Q: The target is a bacterial hemerythrin-like domain-containing protein.

Target sequence: MSILVEELKQEHITIIETLKKTKELGFSSEEGQNTFRAAKKIFLSHLEKEDAKFYPVLYKAAEKDRNLKENLDIFANDMDKISKKVLDFFDKYSTGGSGIEFAKDFGTLYATVTQRIRREETIIYKKYDALNN

Starting minibinder: DKEEEIEEFLEKIIDFLFDVLFNNIDKMTEEEMDLLDKFLDNINSAGDSGDIEKLLDILIEFVQKMRDSNPDLKEFFDELYEGLKKLEERIKND

This is the structural model for those sequences.
């Protein structure tokens, strides 16, 4: 496993653990809000690292591999949607939240991020490691 | 208030559903992940309409599909399904 993929996987663990902690602390609490803002910072920094260091390597390889190109296009489109959802959620609930709409929005965000992480680690991160071995 | 009790119950069901999903997502099959994708798309398309019946229909459809697909989590999804159907009947009777 490459050094970059190890770093990215560790960042995924941190994002997931920080979201879990936010839920346990309560989203409307001061500690919960601080923890969620930390999760946002970590998530955005993680995406910036992927865009700068991870995806360019795979897109270069995809010039010779149609299946890889198709997978990358799916992941890129999905990343744009997730980034928008994360930012919209922070804007909507920056001072806290409760009720059905909050439960729906937080649960949806949480599931979406977790599902994306699983797909990255089982599909695209393995492709990256194969190129560097 | 009946309406307030319905909303509080639905909120708790939603929280429980996402707790189950989060704690078990690494154990889900690819077929179940596809079901989750469609569910999340349906929730996003519904938006912030405030239409509780539409949200309830989306939740029931997803939970029913998951209870039929995942034997290890069937107990959780059975409980969710019964809660959602009870809530549906209460709304229709009001």
């Amino acid at each position: 496993m490459s050094i970059l993929v190890e770093e990215l996987k560790q960042e995924h663990i941190t994002i997931i653990e920080t979201l879990k902690k936010t839920k346990e602390l309560g989203f409307s609490s001061e500690e919960g809000q601080n923890t969620f803002r930390a999760a946002k910072k970590i998530f955005l920094s993680h995406l910036e690292k992927e865009d700068a260091k991870f995806y360019p390597v795979l897109y270069k390889a995809a010039e010779k591999d149609r299946n890889l190109k198709e997978n990358l296009d799916i992941f890129a489109n999905d990343m744009d949607k997730i980034s928008k959802k994360v930012l919209d959620f922070f804007d909507k609930y920056s001072t806290g939240g409760s009720g059905i709409e909050f439960a729906k929005d937080f649960g949806t965000l949480y599931a979406t991020v977790t599902q994306r992480i699983r797909r990255e680690e089982t599909i695209i991160y393995k492709k990256y490691d194969a190129l560097n071995n | 208030d009946k309406e307030e009790e319905i909303e509080e119950f639905l909120e708790k069901i939603i929280d429980f559903l996402f707790d189950v999903l989060f704690n078990n997502i690494d154990k889900m099959t690819e077929e179940e992940m596809d079901l989750l994708d469609k569910f999340l798309d349906n929730i996003n398309s519904a938006g912030d309409s405030g239409d509780i019946e539409k949200l309830l229909d989306i939740l029931i459809e997803f939970v029913q599909k998951m209870r039929d697909s995942n034997p290890d989590l069937k107990e959780f999804f059975d409980e969710l399904y019964e809660g959602l159907k009870k809530l549906e009947e209460r709304i229709k009777n009001d």

A: All structures and outcomes here are computed predictions, so real binding may differ.

Q: What happens with valine in place of the binder's Glu7 and leucine in place of Asp26?

A: The modelled interface deteriorates, so the starting design remains the template for further edits. Val7 still touches target Ile100, and Leu26 adds packing against target Thr114 and Arg118. However, binder Phe18 loses target Ala111 and binder Leu55 loses target Lys104, which may outweigh the gains.

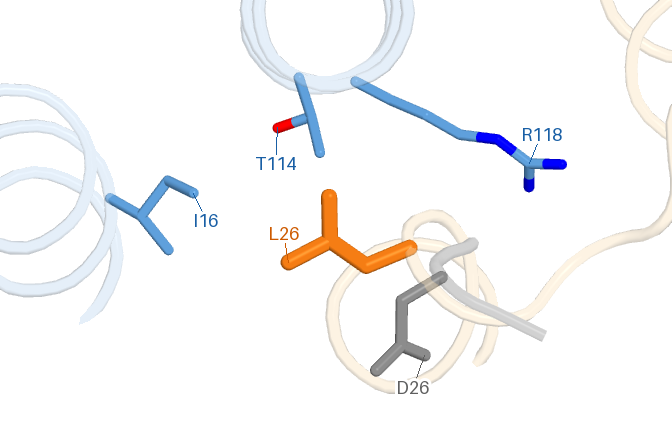
Leucine in place of Asp26 near target Thr114 and Arg118, with the old side chain gray, the new one orange and target residues blue. Only one of the repeated predictions is pictured each time, with dashes for its possible hydrogen bonds; the text counts only contacts that most of the models share.

Q: What about alanine in place of Ile25 and phenylalanine in place of Leu55?

A: This variant is predicted to destabilize the complex greatly. Ala25 keeps the backbone hydrogen bond to target Arg118 but seems too short to reach Thr114 and Gln115 as isoleucine does. Phe55, like leucine, rests against target Lys104. Salt bridges to target Arg118 and Lys92 also disappear.

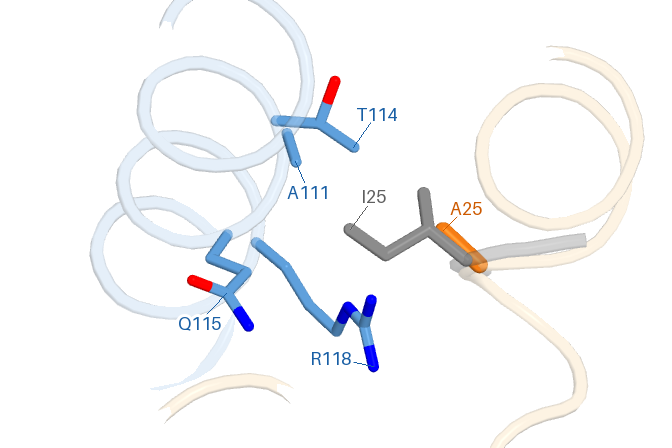
Alanine in place of Ile25, beside target Thr114, Gln115 and Arg118.

Q: And glutamine in place of Glu11, tryptophan in place of Phe22 and asparagine in place of Asp34?

A: The modelled interaction gets much weaker. Trp22 spreads beyond target Tyr110 to Lys23 and Phe106, but Gln11 loses the hydrogen bond to the target's Gly99 backbone, and neutral Asn34 gives up the salt bridge with target Arg119. The extra aromatic surface apparently cannot compensate.

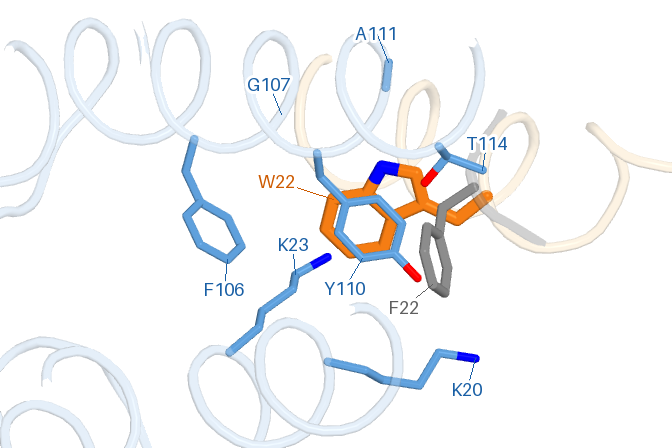
Tryptophan in place of Phe22, with target Lys23, Phe106 and Tyr110.

Q: How does the binder fare with leucine in place of Glu7, tyrosine in place of Thr29 and aspartate in place of Glu30?

A: It is far less likely to bind, by the model. Leu7 slips off target Ile100, and Tyr29, like threonine, only grazes target Arg118. Asp30 keeps its negative charge yet loses the salt bridge to that arginine, perhaps because it is one carbon shorter.

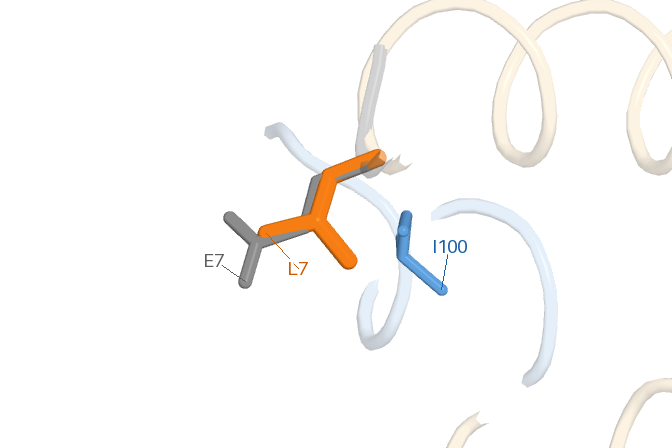
Leucine in place of Glu7, near target Ile100.

Q: Suppose we put aspartate in place of Glu7, glutamate in place of Leu10 and serine in place of Phe18?

A: The modelled interface deteriorates sharply, and no reliable docking arrangement emerges. In the template, Glu7 and Leu10 cover target Ile100, while Phe18 lies across target Gly107, Thr108 and Ala111. Making both hydrophobic residues polar plausibly undermines that packing.

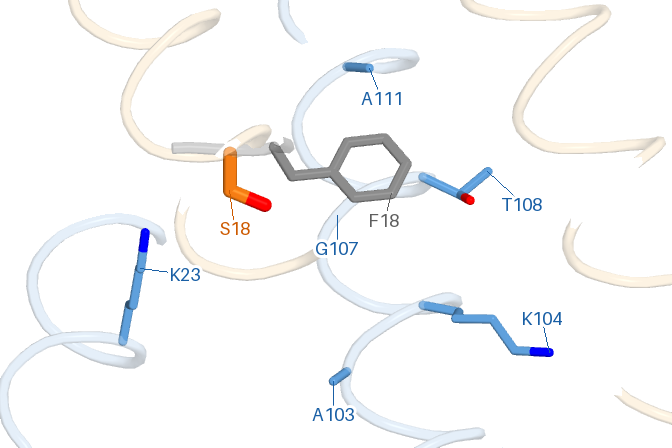
Serine in place of Phe18, with target Gly107, Thr108 and Ala111.

Q: What comes of leucine in place of Glu11, arginine in place of Ile25 and lysine in place of Glu30?

A: Binding becomes much less likely by the model, which cannot place the binder with confidence. The edits remove the side chains that bond to target Gly99 and Arg118, and add positive charges near that arginine. Repulsion is a reasonable guess, though the new contacts are unknown.

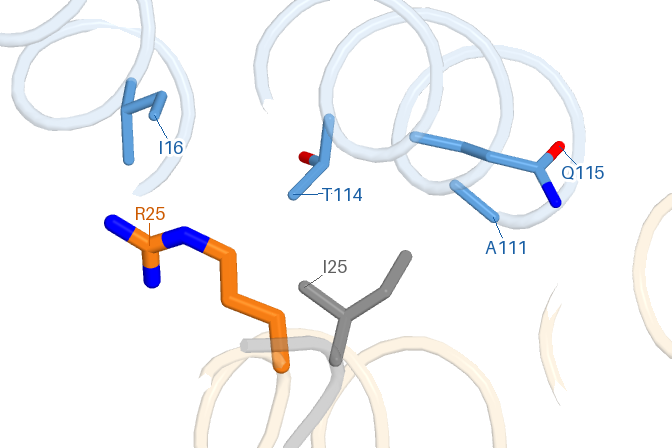
Arginine in place of Ile25, laid onto the template's pose beside target Thr114 and Gln115.

Q: Next, histidine in place of Glu11, asparagine in place of Phe18 and aspartate in place of Met33?

A: Together they are predicted to destabilize the complex severely. His11 shifts from target Gly99 and Ile100 to Lys23 and Ala103. Asn18 hydrogen-bonds to the target's Gly107 backbone, and Asp33 pairs with target Arg118 while binder Glu30 lets go. These polar links may not repay the lost phenylalanine and methionine packing.

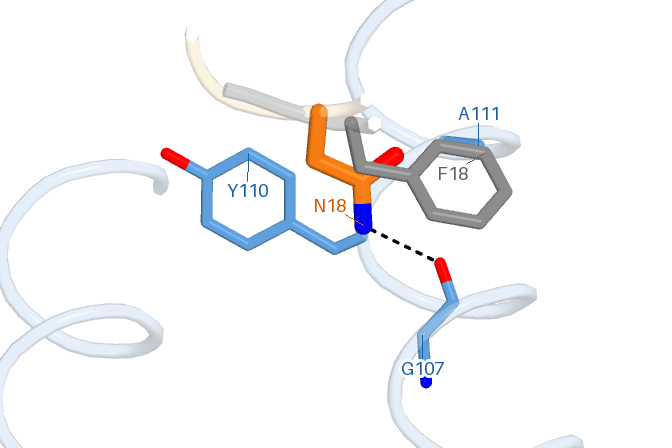
Asparagine in place of Phe18 near target Gly107, Tyr110 and Ala111, with the old binder laid onto the new pose.

Q: What about methionine in place of Phe22, glutamine in place of Ile25 and serine in place of Met33?

A: The modelled interface improves, and this variant becomes the template. Met22 keeps target Tyr110 and adds Lys20. Gln25 still lies against target Thr114 and now hydrogen-bonds to Gln115 and the Ala111 backbone, while Ser33 trades packing for a side-chain hydrogen bond to target Gln115. Satisfying those polar groups may explain the gain, though no edit is isolated. Binder Glu30 loses its salt bridge here too, so that link looks dispensable.

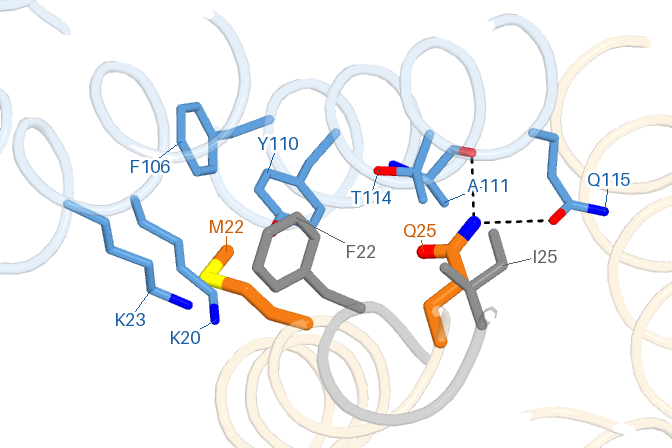
Glutamine in place of Ile25 and methionine in place of Phe22, with target Lys20, Tyr110, Ala111 and Gln115.

Q: And methionine in place of Glu30, tyrosine in place of Leu40 and lysine in place of Asp48?

A: The modelled interaction gets far weaker, leaving the binder's position uncertain. Leu40 sits against target Thr108 and Ala111, where tyrosine may be too bulky. Lys48 would relieve the like-charge pairing with target Glu101 and Asp105, but forfeit the salt bridge to Lys104.

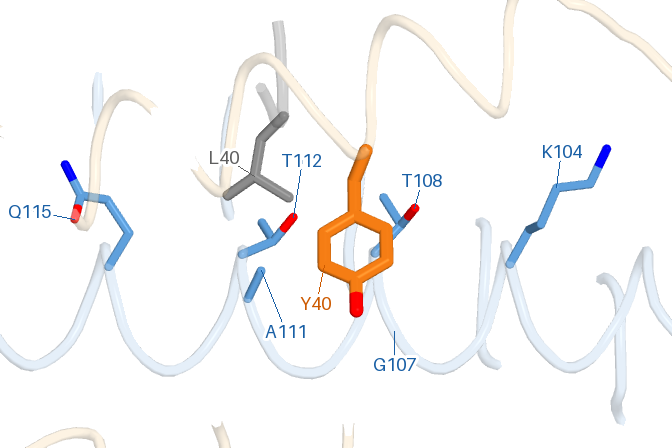
Tyrosine in place of Leu40, near target Thr108, Ala111 and Thr112.

Q: How about histidine in place of Glu11, methionine in place of Gln25 and leucine in place of Ser33?

A: By the model, this variant is much less likely to bind, and it has no dependable pose. The replaced side chains hydrogen-bond to target Gly99, Ala111 and Gln115. Losing those bonds together may be too costly.

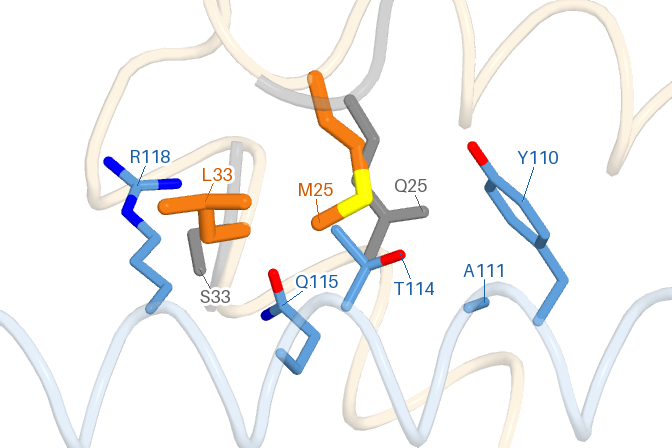
Methionine in place of Gln25 and leucine in place of Ser33, laid onto the template's pose near target Ala111 and Gln115.

Q: What follows from threonine in place of Leu17, arginine in place of Ser33 and glutamate in place of Gly47?

A: A large destabilization of the complex is predicted. Arg33 loses serine's side-chain bond to target Gln115 and approaches Arg118, while Glu47 lands near target Asp105, so both probably meet repulsion. Binder Gln25 also loses its hold on target Ala111. Position 17 makes no lasting target contact either way.

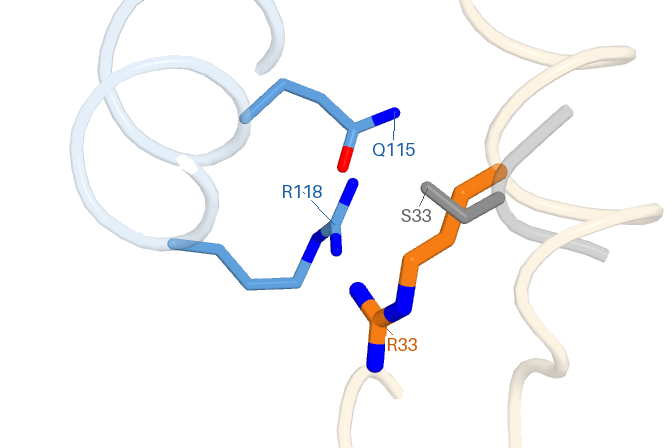
Arginine in place of Ser33, beside target Gln115 and Arg118.

Q: And alanine in place of Asn23, lysine in place of Ser33 and valine in place of Leu40?

A: The modelled interface deteriorates badly. Lys33 leans on target Arg118 with no hydrogen bond to Gln115, and the shorter Val40 keeps target Thr108 but misses Ala111. Binder Gln25 loses its bonds to target Ala111 and Gln115, suggesting this whole patch loosens. Ala23 gives up only a faint touch on target Lys20.

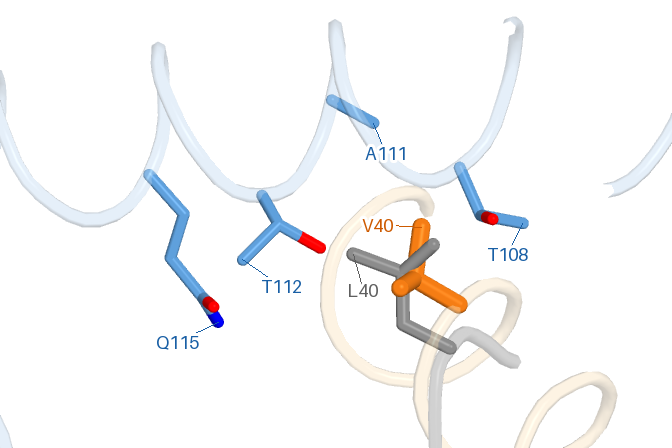
Valine in place of Leu40, with target Thr108 and Ala111.

Q: What of leucine in place of Met22, aspartate in place of Thr29 and glutamate in place of Asp37?

A: The modelled interaction gets much weaker, with no trustworthy placement to explain why. Branched leucine may fit target Lys20 and Tyr110 less well than methionine, or the longer Glu37 may spoil the hydrogen bond to target Gln115.

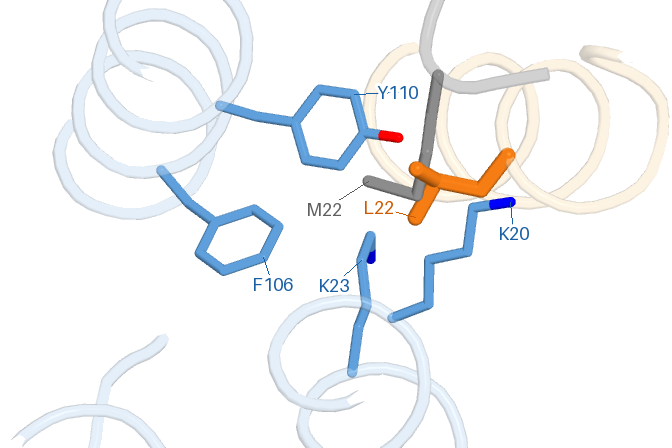
Leucine in place of Met22, near target Lys20 and Tyr110.

Q: Suppose the edits are asparagine in place of Glu11 and serine in place of Met28?

A: The model makes binding far less likely and finds no convincing pose. Asparagine may be too short to copy Glu11's bond to the target's Gly99 backbone. Met28 bonds to target Arg118 through its own backbone, so the contacts do not explain any cost of serine there.

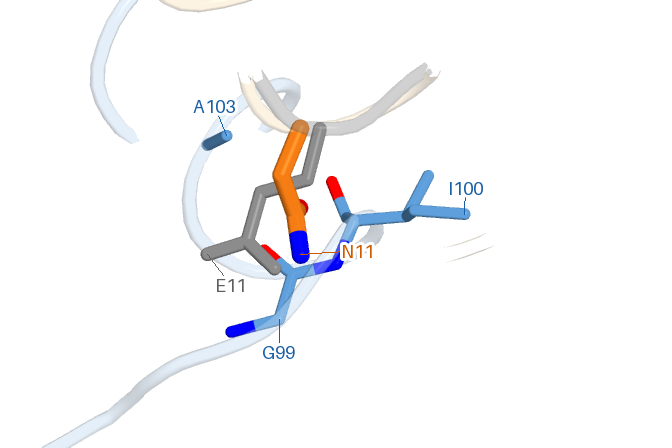
Asparagine in place of Glu11, laid onto the template's pose near target Gly99 and Ile100.

Q: What happens with methionine in place of Ile14 and phenylalanine in place of both Met28 and Ser33?

A: These edits are predicted to destabilize the complex strongly. Met14 extends from target Ala103 to Lys104, but Phe28 loses the backbone bond to target Arg118, and Phe33 swaps serine's side-chain bond to target Gln115 for packing. Binder Gln25 comes away from target Ala111 and Thr114, possibly displaced by the added bulk.

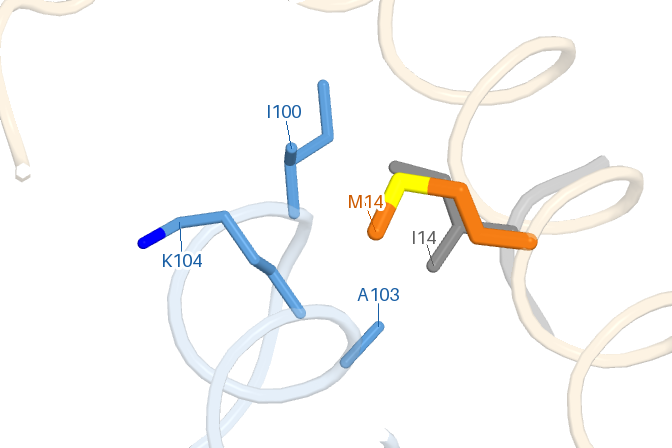
Methionine in place of Ile14, with target Ala103 and Lys104.

Q: How about methionine in place of Gln25 and serine in place of Thr29?

A: The modelled interface is essentially unchanged, and the template stays. Met25 lacks glutamine's hydrogen bonds but nestles against target Ala111, Thr114 and Gln115, while binder Asp34 gains a salt bridge with target Arg119. Ser29, like threonine, only brushes target Arg118. Packing may therefore substitute for hydrogen bonding at position 25, which points to the accompanying edits in the earlier Met25 variant.

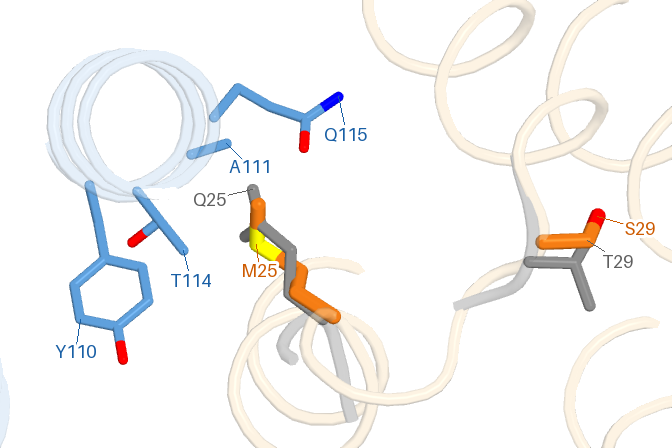
Methionine in place of Gln25 and serine in place of Thr29, with target Ala111, Thr114 and Gln115.

Q: And asparagine in place of both Asp15 and Ser33?

A: The modelled interaction gets stronger, and both edits enter the template. Asn33 keeps the backbone hydrogen bond to target Gln115, drops serine's side-chain bond and now rests against target Arg118. Asn15, like aspartate, only skims target Lys23 and Ala103. Reaching the arginine with a neutral side chain may help, but so may removing the charge at position 15.

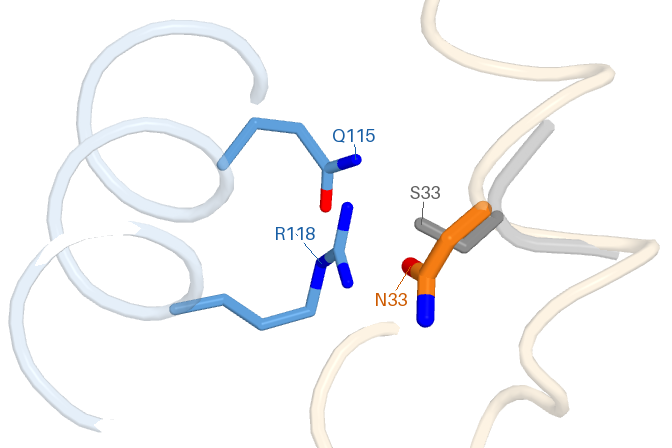
Asparagine in place of Ser33, beside target Gln115 and Arg118.

Q: Which design is best overall?

A: The one carrying Asn15, Met22, Gln25 and Asn33. By the model, it is far more likely to bind than the start, and its interface is confidently predicted.

Its sequence: DKEEEIEEFLEKIINFLFDVLMNNQDKMTEEENDLLDKFLDNINSAGDSGDIEKLLDILIEFVQKMRDSNPDLKEFFDELYEGLKKLEERIKND

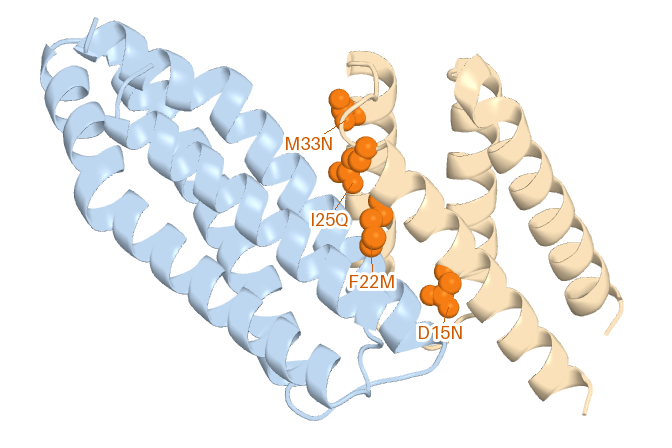
The final complex, with the target pale blue, the binder pale orange and side chains that differ from the start as orange spheres.

Q: So what does this target want from a binder?

A: The predictions favor a hydrophobic strip along the target helix running through Ile100 to Arg118. Binder Leu10 and Ile14 cover target Ile100 and Ala103, binder Phe18, Leu40 and Ile43 surround target Thr108, and flexible binder Met22 spans target Lys20 and Tyr110. Acids line the edges, with binder Glu11 at target Gly99, binder Asp19 at target Lys23, and binder Asp48 at target Lys92 and Lys104.

Around target Gln115, they favor glutamine or methionine at binder position 25, a small neutral polar residue such as asparagine or serine at 33, and a hydrogen-bonding aspartate at 37.

Because the edits come in groups, the cautions are inferences. The predictions disfavor replacing binder Glu11, making position 18 small and polar, resizing Leu40, putting charge or bulk at 33, and bringing like charges up to target Arg118 or Asp105.